Student: The target is small ribosomal subunit protein bS6 from unclassified Candidatus Melainabacteria, with this sequence: MQKAPVKNLYEALIIIKPNLSDDDIEKNISQVESAIKNYGGNIVRIEEPVRRKFTHKIKSFKEGYYISFLFNAPPESPNTLKRTLIISDDVLRHVVLRREN
The binder is an antibody Fv, a heavy and a light variable domain, starting from: VH: EVQLQQSGAELARPGASVKLSCKASGYTFTYHSIQWVKQRPGQGLEWIGAINPINGDTRYIQNFKGKATLTADKSSSTAYMQLSSLASEDSAVYYCARQPSITGGRIDSYWGQGTSVTVSS VL: DIVMTQSPASLSMAIGEKVTIRCITSTDVSYLLNWYQQKPGEPPKLLISETTKLAPGVPSRFSSSGYGTDFVFTIENMLSEDVADYYCLQEYYDPNTFGGGTKLEIK

Structure prediction before any mutation:
């Protein structure tokens, strides 16, 4: 049988604007989830948003919603996801890290 | 206080359909998926599927594809499971349970009380 | 769907003995395997998440290890309150799947 495609476990942590409605927060979550899936990822879990204050302002905001996405995906998927997040107006910051046990 | 209140017992004939409900309260409905589990008396747990309440995406174990249909209504904080083409093996208690995350396979500590479905010929 | 093979299906142990339950997955699930305890008439209770993380309030006599496809759950010094059904669950792939369960009884 053919070798299965390599998939690694990743965490994407995004920070979105604090002045969003509940509907807009949900829309952002859905957009990131869809992007992960479109780039070959499988969602393991999406944590509920947590509102936190920043040490230093980010794009004039003092706080934001932190949302964690745990997923498995091919090695090329994190860079593609980062590109999508860079152009999102509501996303203040993002980090995509490989998770190892 | 987190609560999942399930609809009452169902008695159905073979070939019929039933729709079970699971009303959530005490938390932000869209931040936790609802999953469904089947258990016949004296038998183990059968995971049926889960629904992402934000976008309505569903996941089913293979044995329940075509048997179960999951939906959710954000405005009423209620999840539903429709069971179709009922047969005697569908007689069981059906639980809804909350996941601790928006989506994921883990079982939270919060379960509905269960809904008994009885299929009799 | 990922197949989860739990062994043994049933087990009778004396108080104070070590209980060992295995869960074998049909494909690599990394460390994303959970263990649950279910007592009669109750919903399942999470004991261990992500192979090794004890849930709050769970005694240290419960432990688990493994990675990939082969996982082991252990109860050191079995107590009468440990009589229950035990299940593994993988959460790496969609859909998430349970093992078939292990019934634990007092000898």
């Amino acid at each position: 049988m053919q070798k299965a495609p390599v998939k690694n476990l990743y965490e994407a942590l995004i920070i979105i604007k604090p002045n969003l409605s509940d509907d807009d927060i949900e829309k952002n979550i859905s957009q990131v989830e869809s992007a992960i899936k479109n780039y070959g990822g499988n969602i393991v879990r999406i944590e509920e948003p947590v509102r936190r204050k920043f040490t230093h302002k980010i794009k004039s905001f003092k706080e934001g919603y932190y949302i964690s996405f745990l997923f498995n995906a091919p090695p090329e998927s994190p860079n593609t996801l980062k590109r999508t997040l860079i152009i999102s107006d509501d996303v203040l910051r993002h980090v995509v890290l490989r998770r190892e046990n | 206080e987190v609560q999942l209140q399930q609809s009452g017992a169902e008695l159905a004939r073979p070939g019929a359909s039933v729709k079970l409900s699971c009303k959530a309260s005490g938390y932000t409905f869209t931040y936790h998926s609802i999953q469904w589990v089947k258990q016949r008396p004296g038998q183990g747990l059968e995971w049926i599927g889960a629904i992402n309440p934000i976008n309505g995406d569903t996941r089913y174990i293979q044995n329940f594809k075509g048997k179960a249909t999951l939906t959710a209504d954000k405005s009423s904080s209620t999840a539903y499971m429709q069971l179709s083409s009922l047969a005697s093996e569908d007689s069981a208690v059906y639980y809804c349970a909350r996941q601790p995350s928006i989506t994921g396979g883990r079982i939270d500590s919060y379960w509905g009380q269960g809904t008994s479905v009885t299929v009799s010929s | 769907d990922i197949v989860m093979t739990q062994s043994p299906a049933s087990l009778s142990m004396a108080i104070g003995e070590k209980v060992t339950i295995r869960c074998i997955t049909s494909t690599d699930v990394s460390y994303l395997l959970n263990w649950y305890q279910q007592k009669p008439g109750e919903p399942p209770k999470l004991l261990i998440s992500e192979t090794t993380k004890l849930a709050p309030g769970v005694p240290s006599r419960f432990s688990s290890s493994g990675y990939g496809t082969d996982f082991v759950f252990t109860i050191e010094n079995m107590l009468s309150e440990d009589v229950a059904d035990y299940y593994c669950l993988q959460e790496y792939y969609d859909p998430n799947t349970f093992g078939g369960g292990t019934k634990l009884e007092i000898k």
Where do they meet?

Tutor: The site combines a helix carrying Glu26, Ile29, Ser30, Glu33 and Lys37, strands carrying Leu9, Asn42, Val44, Arg45, Ile46 and Asn72, and loops including Glu47, Glu48 and Pro49. It mixes acidic patches, a few basic residues and small greasy areas. H: marks the heavy chain and L: the light chain; residues without a prefix are the target's. Numbers simply count along each chain. Structures and outcomes alike are computed by a prediction model, not measured, and may not reflect real binding.

Student: The first candidate puts tryptophan in place of both L:Glu91 and L:Tyr92, in the third light-chain loop. What happens?

Tutor: It is expected to be a far weaker binder, so the starting design stays the best design so far. There, L:Glu91 forms a salt bridge with Arg45, while L:Tyr92 rests against Asn72 and its backbone hydrogen-bonds to Asn42 and Asn72. With both tryptophans, the model cannot settle on a reliable arrangement. Tryptophan has no charge to offer Arg45, which may contribute, but the two mutations can't be separated.

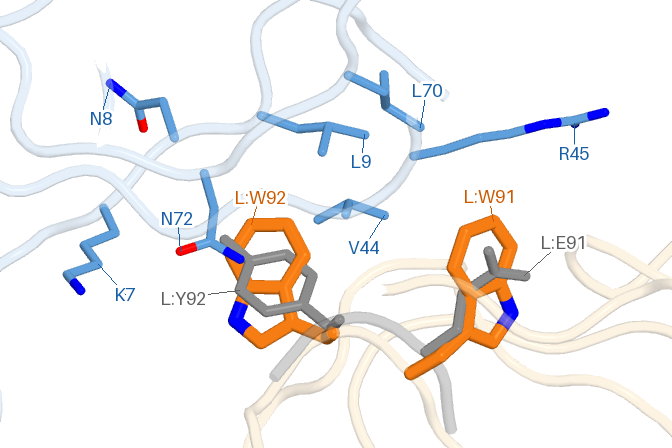
Tryptophan in place of L:Glu91 and L:Tyr92, with the old side chains in gray, the new ones in orange and target residues, including Arg45 and Asn72, in blue. Here and below, any dashes link polar atoms that lie close in one sampled model; only those that persist from model to model count as bonds in the text.

Student: Next, methionine in place of H:Tyr31, in the first heavy-chain loop?

Tutor: Predicted binding hardly changes, and the best design so far is kept. Tyrosine lies against Glu48 and Pro49, and methionine does the same. Probably this spot needs a sizeable side chain more than an aromatic one. H:Ser101 also comes to rest against Arg45.

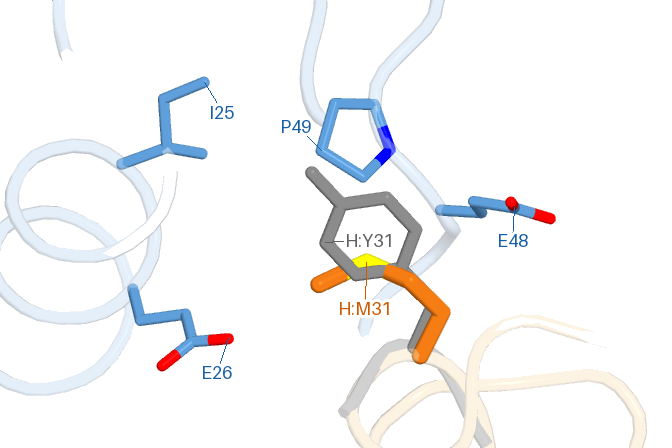
Methionine in place of H:Tyr31, near Glu48 and Pro49.

Student: And tryptophan in place of H:Asn55, in the second heavy-chain loop?

Tutor: This one is also expected to bind about as well as before, so it isn't carried forward. H:Asn55 hydrogen-bonds to Glu33; tryptophan instead hydrogen-bonds to Ser30 and lies against it. Nearby, H:Asn52 loses its hydrogen bond to Glu33 and H:Asp57 its salt bridge with Lys37. The new contact with Ser30 may roughly offset those losses.

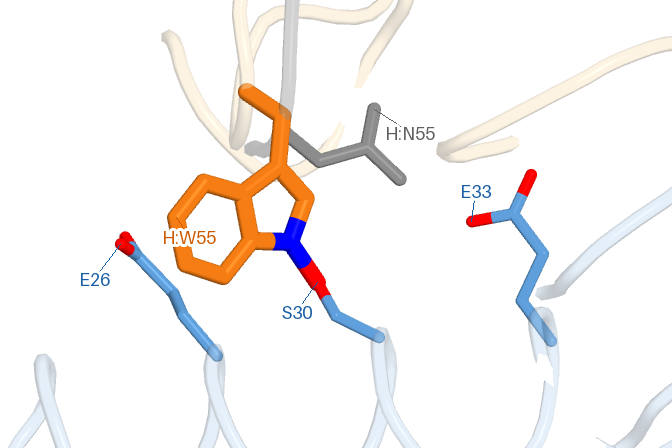
Tryptophan in place of H:Asn55, near Ser30 and Glu33.

Student: Now a pair in the light chain: alanine in place of L:Leu32, in the first loop, and isoleucine in place of L:Glu91.

Tutor: Together they are predicted to leave binding about level, and the best design so far stands. L:Leu32 sits against Leu9 and Val44, and L:Glu91 pairs with Arg45; neither replacement keeps a steady contact. Elsewhere, H:Arg106 gains a salt bridge with Glu47, while H:Asn52 loses its hydrogen bond to Glu33. Gains in the heavy chain may compensate, but the pair says little about either mutation alone.

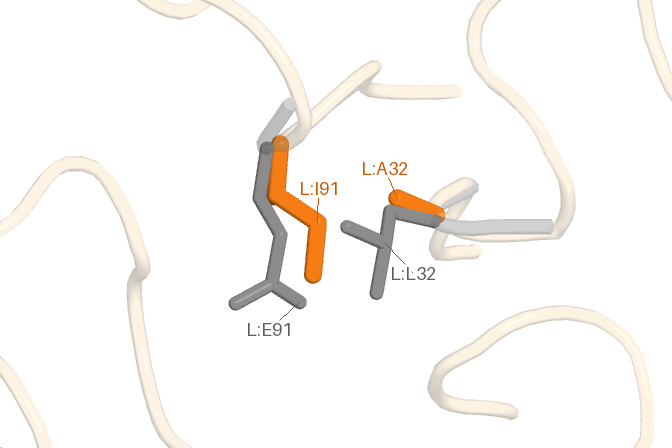
Alanine in place of L:Leu32 and isoleucine in place of L:Glu91, with the old binder laid onto the new pose and no target residue close enough to be drawn.

Student: What about serine in place of H:Asn52, in the second heavy-chain loop, together with aspartate in place of H:Gly104, in the third?

Tutor: This candidate is expected to be a stronger binder and becomes the best design so far. The local contacts don't explain why: H:Asn52 gives up its hydrogen bond to Glu33, serine only grazes that residue, and H:Asp104 makes no steady contact. H:Ile102 even lets go of Ile29 and Ile46. On the other side, H:Tyr31 reaches Ile29, and L:Tyr92 hydrogen-bonds to the backbone of Lys7. Neither mutation can be credited separately.

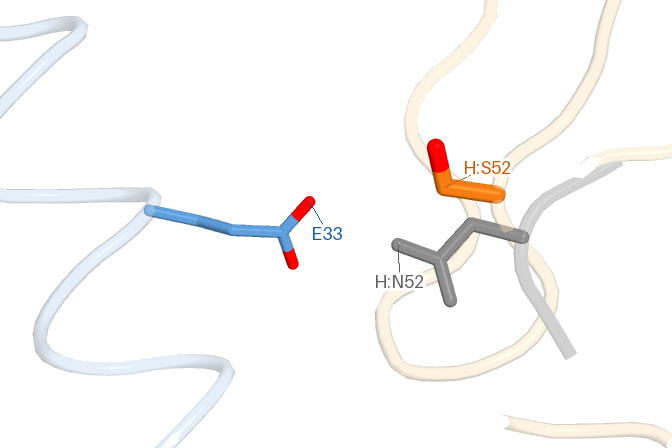
Serine in place of H:Asn52, near Glu33.

Student: On that design, glutamate goes in place of H:Asp57 and tyrosine in place of L:Leu32. The outcome?

Tutor: Binding is predicted to diminish greatly, and the previous design remains the best. H:Asp57 forms a salt bridge with Lys37, and L:Leu32 lies against Leu9 and Val44. The model finds no dependable placement for the changed pair. Glutamate keeps the negative charge, so the bulkier, more polar tyrosine is a reasonable suspect, though this candidate alone can't show it.

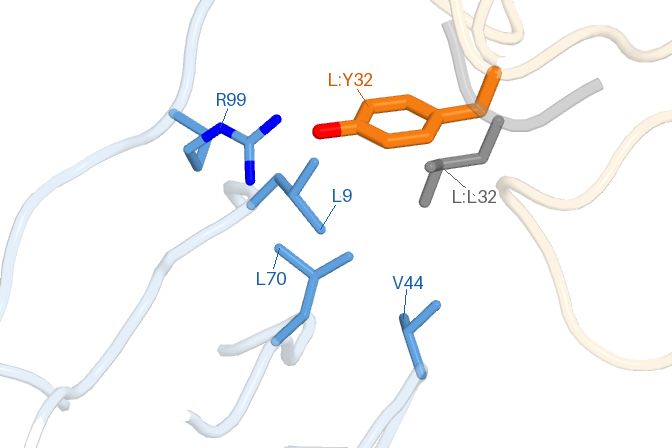
Tyrosine in place of L:Leu32, near Leu9, Val44, Leu70 and Arg99.

Student: Then tyrosine in place of H:Ile54 and lysine in place of H:Ile102, in the second and third heavy-chain loops?

Tutor: That is expected to be a weaker binder, so it is set aside. Oddly, the contacts look richer. H:Tyr54 still covers Glu26 and Ile29, and adds Ser30 and a hydrogen bond to Glu33. H:Lys102 lies along Glu47, with a backbone hydrogen bond to it, where isoleucine has only a light touch. H:Thr30 does lose its packing against Glu26, but the contacts don't really account for the drop.

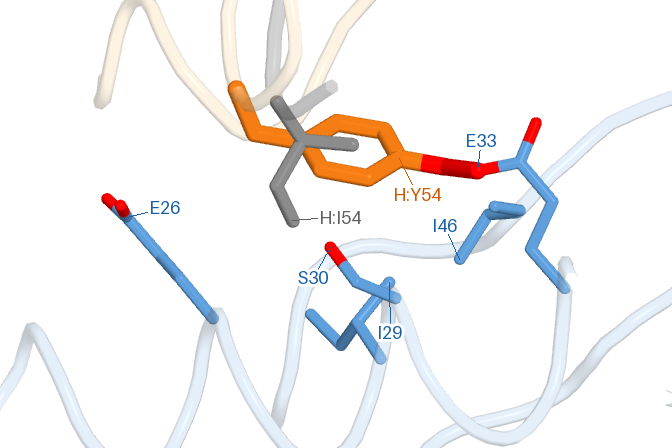
Tyrosine in place of H:Ile54, near Glu26, Ile29, Ser30 and Glu33.

Student: Suppose tyrosine replaces L:Leu32 alone?

Tutor: Predicted binding again falls sharply, and the best design so far is unchanged. Leucine's contacts with Leu9 and Val44 give way to a complex the model can't place with confidence. So this mutation is enough by itself to cause such a loss, probably because tyrosine is too large or too polar here. What H:Glu57 does alone stays unknown.

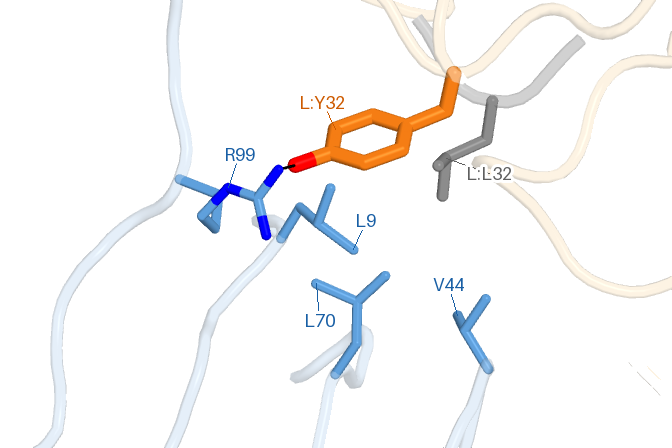
Tyrosine in place of L:Leu32 as a single mutation, near Leu9, Val44, Leu70 and Arg99.

Student: And arginine in place of H:Thr103, in the third heavy-chain loop?

Tutor: It is predicted to boost binding, and this candidate is the new best design so far. H:Thr103 has no steady contact in the design it replaces; arginine lies against Val50. Its greater length likely lets it reach the target. The hydrogen bond from H:Thr30 to Glu26 is lost, evidently at an affordable price in the model.

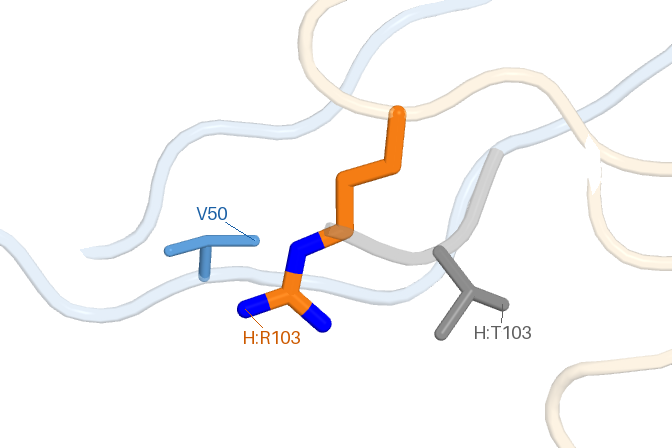
Arginine in place of H:Thr103, near Val50, with the old binder laid onto the new pose.

Student: Two positions earlier, glutamate in place of H:Ser101?

Tutor: That candidate is expected to bind far more weakly, so the arginine design stays in front. Serine only brushes Arg45 and Glu47. Glutamate lies against Glu47 and hydrogen-bonds to the backbone of Glu48, but its charge sits close to both acidic side chains. That repulsion is a likely cause. H:Gln99 also loses its hydrogen bond to the backbone of Val44, and L:Glu50 its salt bridge with Arg99.

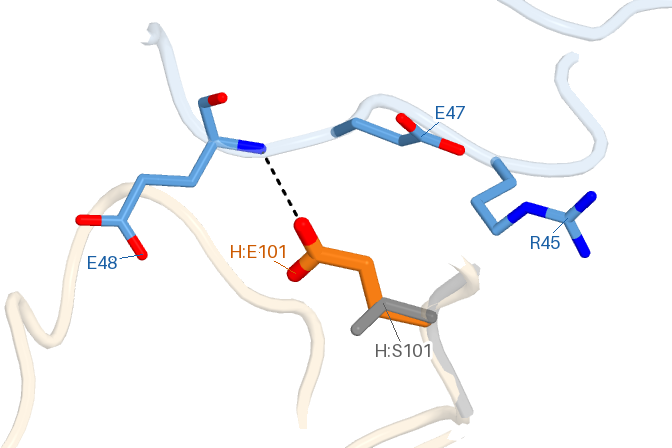
Glutamate in place of H:Ser101, near Arg45, Glu47 and Glu48.

Student: What if phenylalanine takes the place of L:Leu32?

Tutor: A weaker binder is expected, and the best design so far holds. Phenylalanine keeps leucine's contacts with Leu9 and Val44 and adds Leu70, yet L:Glu50 loses its salt bridge with Arg99. Phenylalanine is greasy too, so its extra bulk may be the problem.

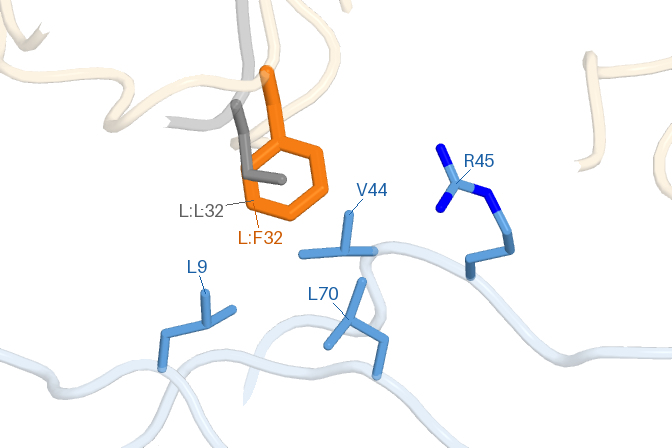
Phenylalanine in place of L:Leu32, near Leu9, Val44 and Leu70.

Student: And glutamate in place of H:Ile102?

Tutor: Predicted binding diminishes, so isoleucine is retained. It lies against Arg45, with a backbone hydrogen bond to Glu47. Glutamate keeps that bond and gains a salt bridge with Arg45, but brings its negative charge near Glu47, which may cancel the benefit. H:Asp104, meanwhile, loses a salt bridge with Arg52.

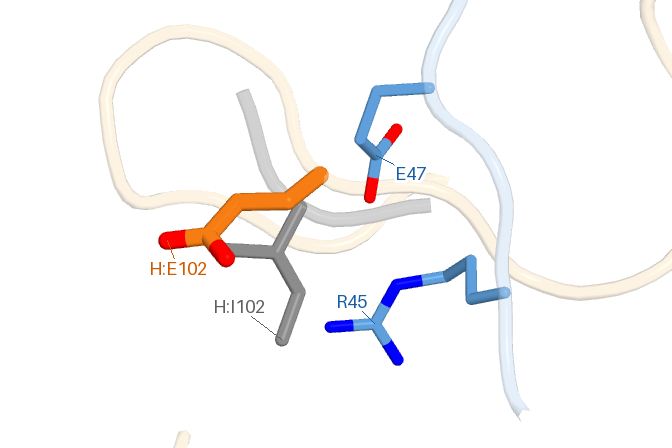
Glutamate in place of H:Ile102, near Arg45 and Glu47.

Student: Back to L:Leu32, this time with threonine in its place?

Tutor: This, too, is expected to be a weaker binder, and the best design so far stays put. Threonine still touches Leu9 and Val44, and H:Thr30 regains its hydrogen bond to Glu26. Being smaller and more polar, threonine probably suits this greasy patch less well than leucine.

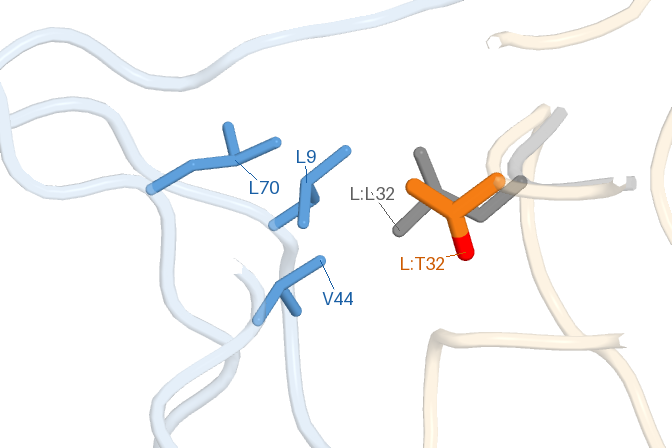
Threonine in place of L:Leu32, near Leu9, Val44 and Leu70.

Student: How about arginine in place of L:Tyr92?

Tutor: It is predicted to boost binding, making this the new best design so far. Tyrosine hydrogen-bonds to the backbone of Lys7 and touches Leu9 and Asn72, while its own backbone bonds to Asn42 and Asn72. Arginine keeps the Lys7 bond and the backbone bond to Asn72, and adds a side-chain hydrogen bond to Asn72. It gives up Leu9 and Asn42. Arginine's capacity for several hydrogen bonds plausibly suits this polar corner.

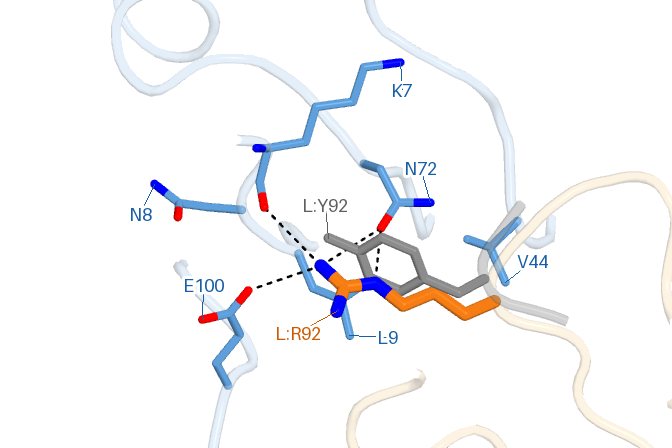
Arginine in place of L:Tyr92, near Lys7, Leu9 and Asn72.

Student: And asparagine in place of L:Ser30, in the first light-chain loop?

Tutor: No real change in binding is predicted, so serine stays. Serine just skims Leu9, whereas asparagine lies against it, and L:Tyr67 gains a hydrogen bond to the backbone of Glu100. These additions seem to bring little, and the contacts don't say why.

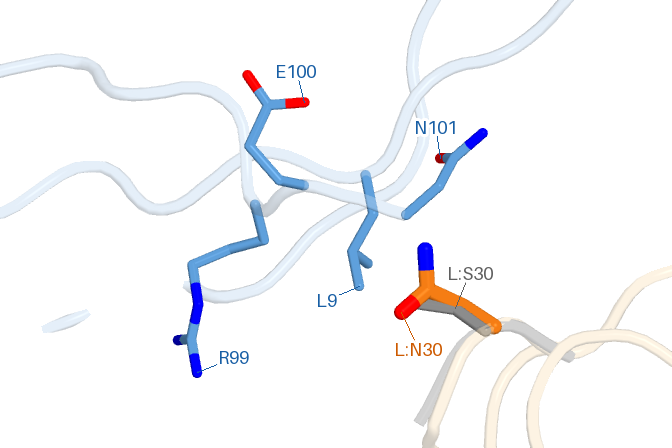
Asparagine in place of L:Ser30, near Leu9, Arg99, Glu100 and Asn101.

Student: Which design ends up best overall?

Tutor: The one with arginine at L:92, which also carries H:Ser52, H:Asp104 and H:Arg103. It is predicted to be a far stronger binder than the starting design. Its sequence is: VH: EVQLQQSGAELARPGASVKLSCKASGYTFTYHSIQWVKQRPGQGLEWIGAISPINGDTRYIQNFKGKATLTADKSSSTAYMQLSSLASEDSAVYYCARQPSIRDGRIDSYWGQGTSVTVSS VL: DIVMTQSPASLSMAIGEKVTIRCITSTDVSYLLNWYQQKPGEPPKLLISETTKLAPGVPSRFSSSGYGTDFVFTIENMLSEDVADYYCLQERYDPNTFGGGTKLEIK

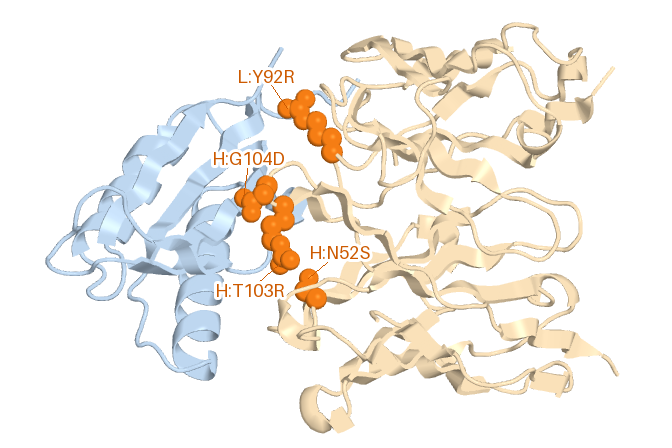
The whole final complex, with the target in pale blue, the binder in pale orange and the side chains that differ from the start as orange spheres.

Student: So what does this target want from a binder?

Tutor: The predictions favor matching each patch in charge and size. Leucine does best at L:32, against Leu9, Val44 and Leu70: tyrosine, phenylalanine and threonine all lower predicted binding there. Alanine was level, but only alongside another mutation in the starting design.

Around Glu47 and Glu48, they favor keeping extra negative charge away: glutamate costs a lot at H:101 and less at H:102, where isoleucine is preferred. Arginine does well at H:103, where in the final model it touches Val50 and pairs with Glu48.

Acidic side chains belong opposite basic ones. In the final model, L:Glu50 and L:Glu91 pair with Arg45, H:Asp104 with Arg52 and H:Asp57 with Lys37. Still, losing L:Glu91 was harmless in one pair of mutations and part of a steep fall in another, so its own worth is unsettled. H:Asp104 arrived with H:Ser52, so that gain is shared.

At L:92, a long side chain rich in hydrogen bonds, such as arginine, suits Lys7's backbone and Asn72. Along the helix, H:Ile54 covers Glu26 and Ile29, while H:31 and H:55 tolerate the swaps tried. And more contacts don't guarantee a better prediction: several weaker candidates gained some.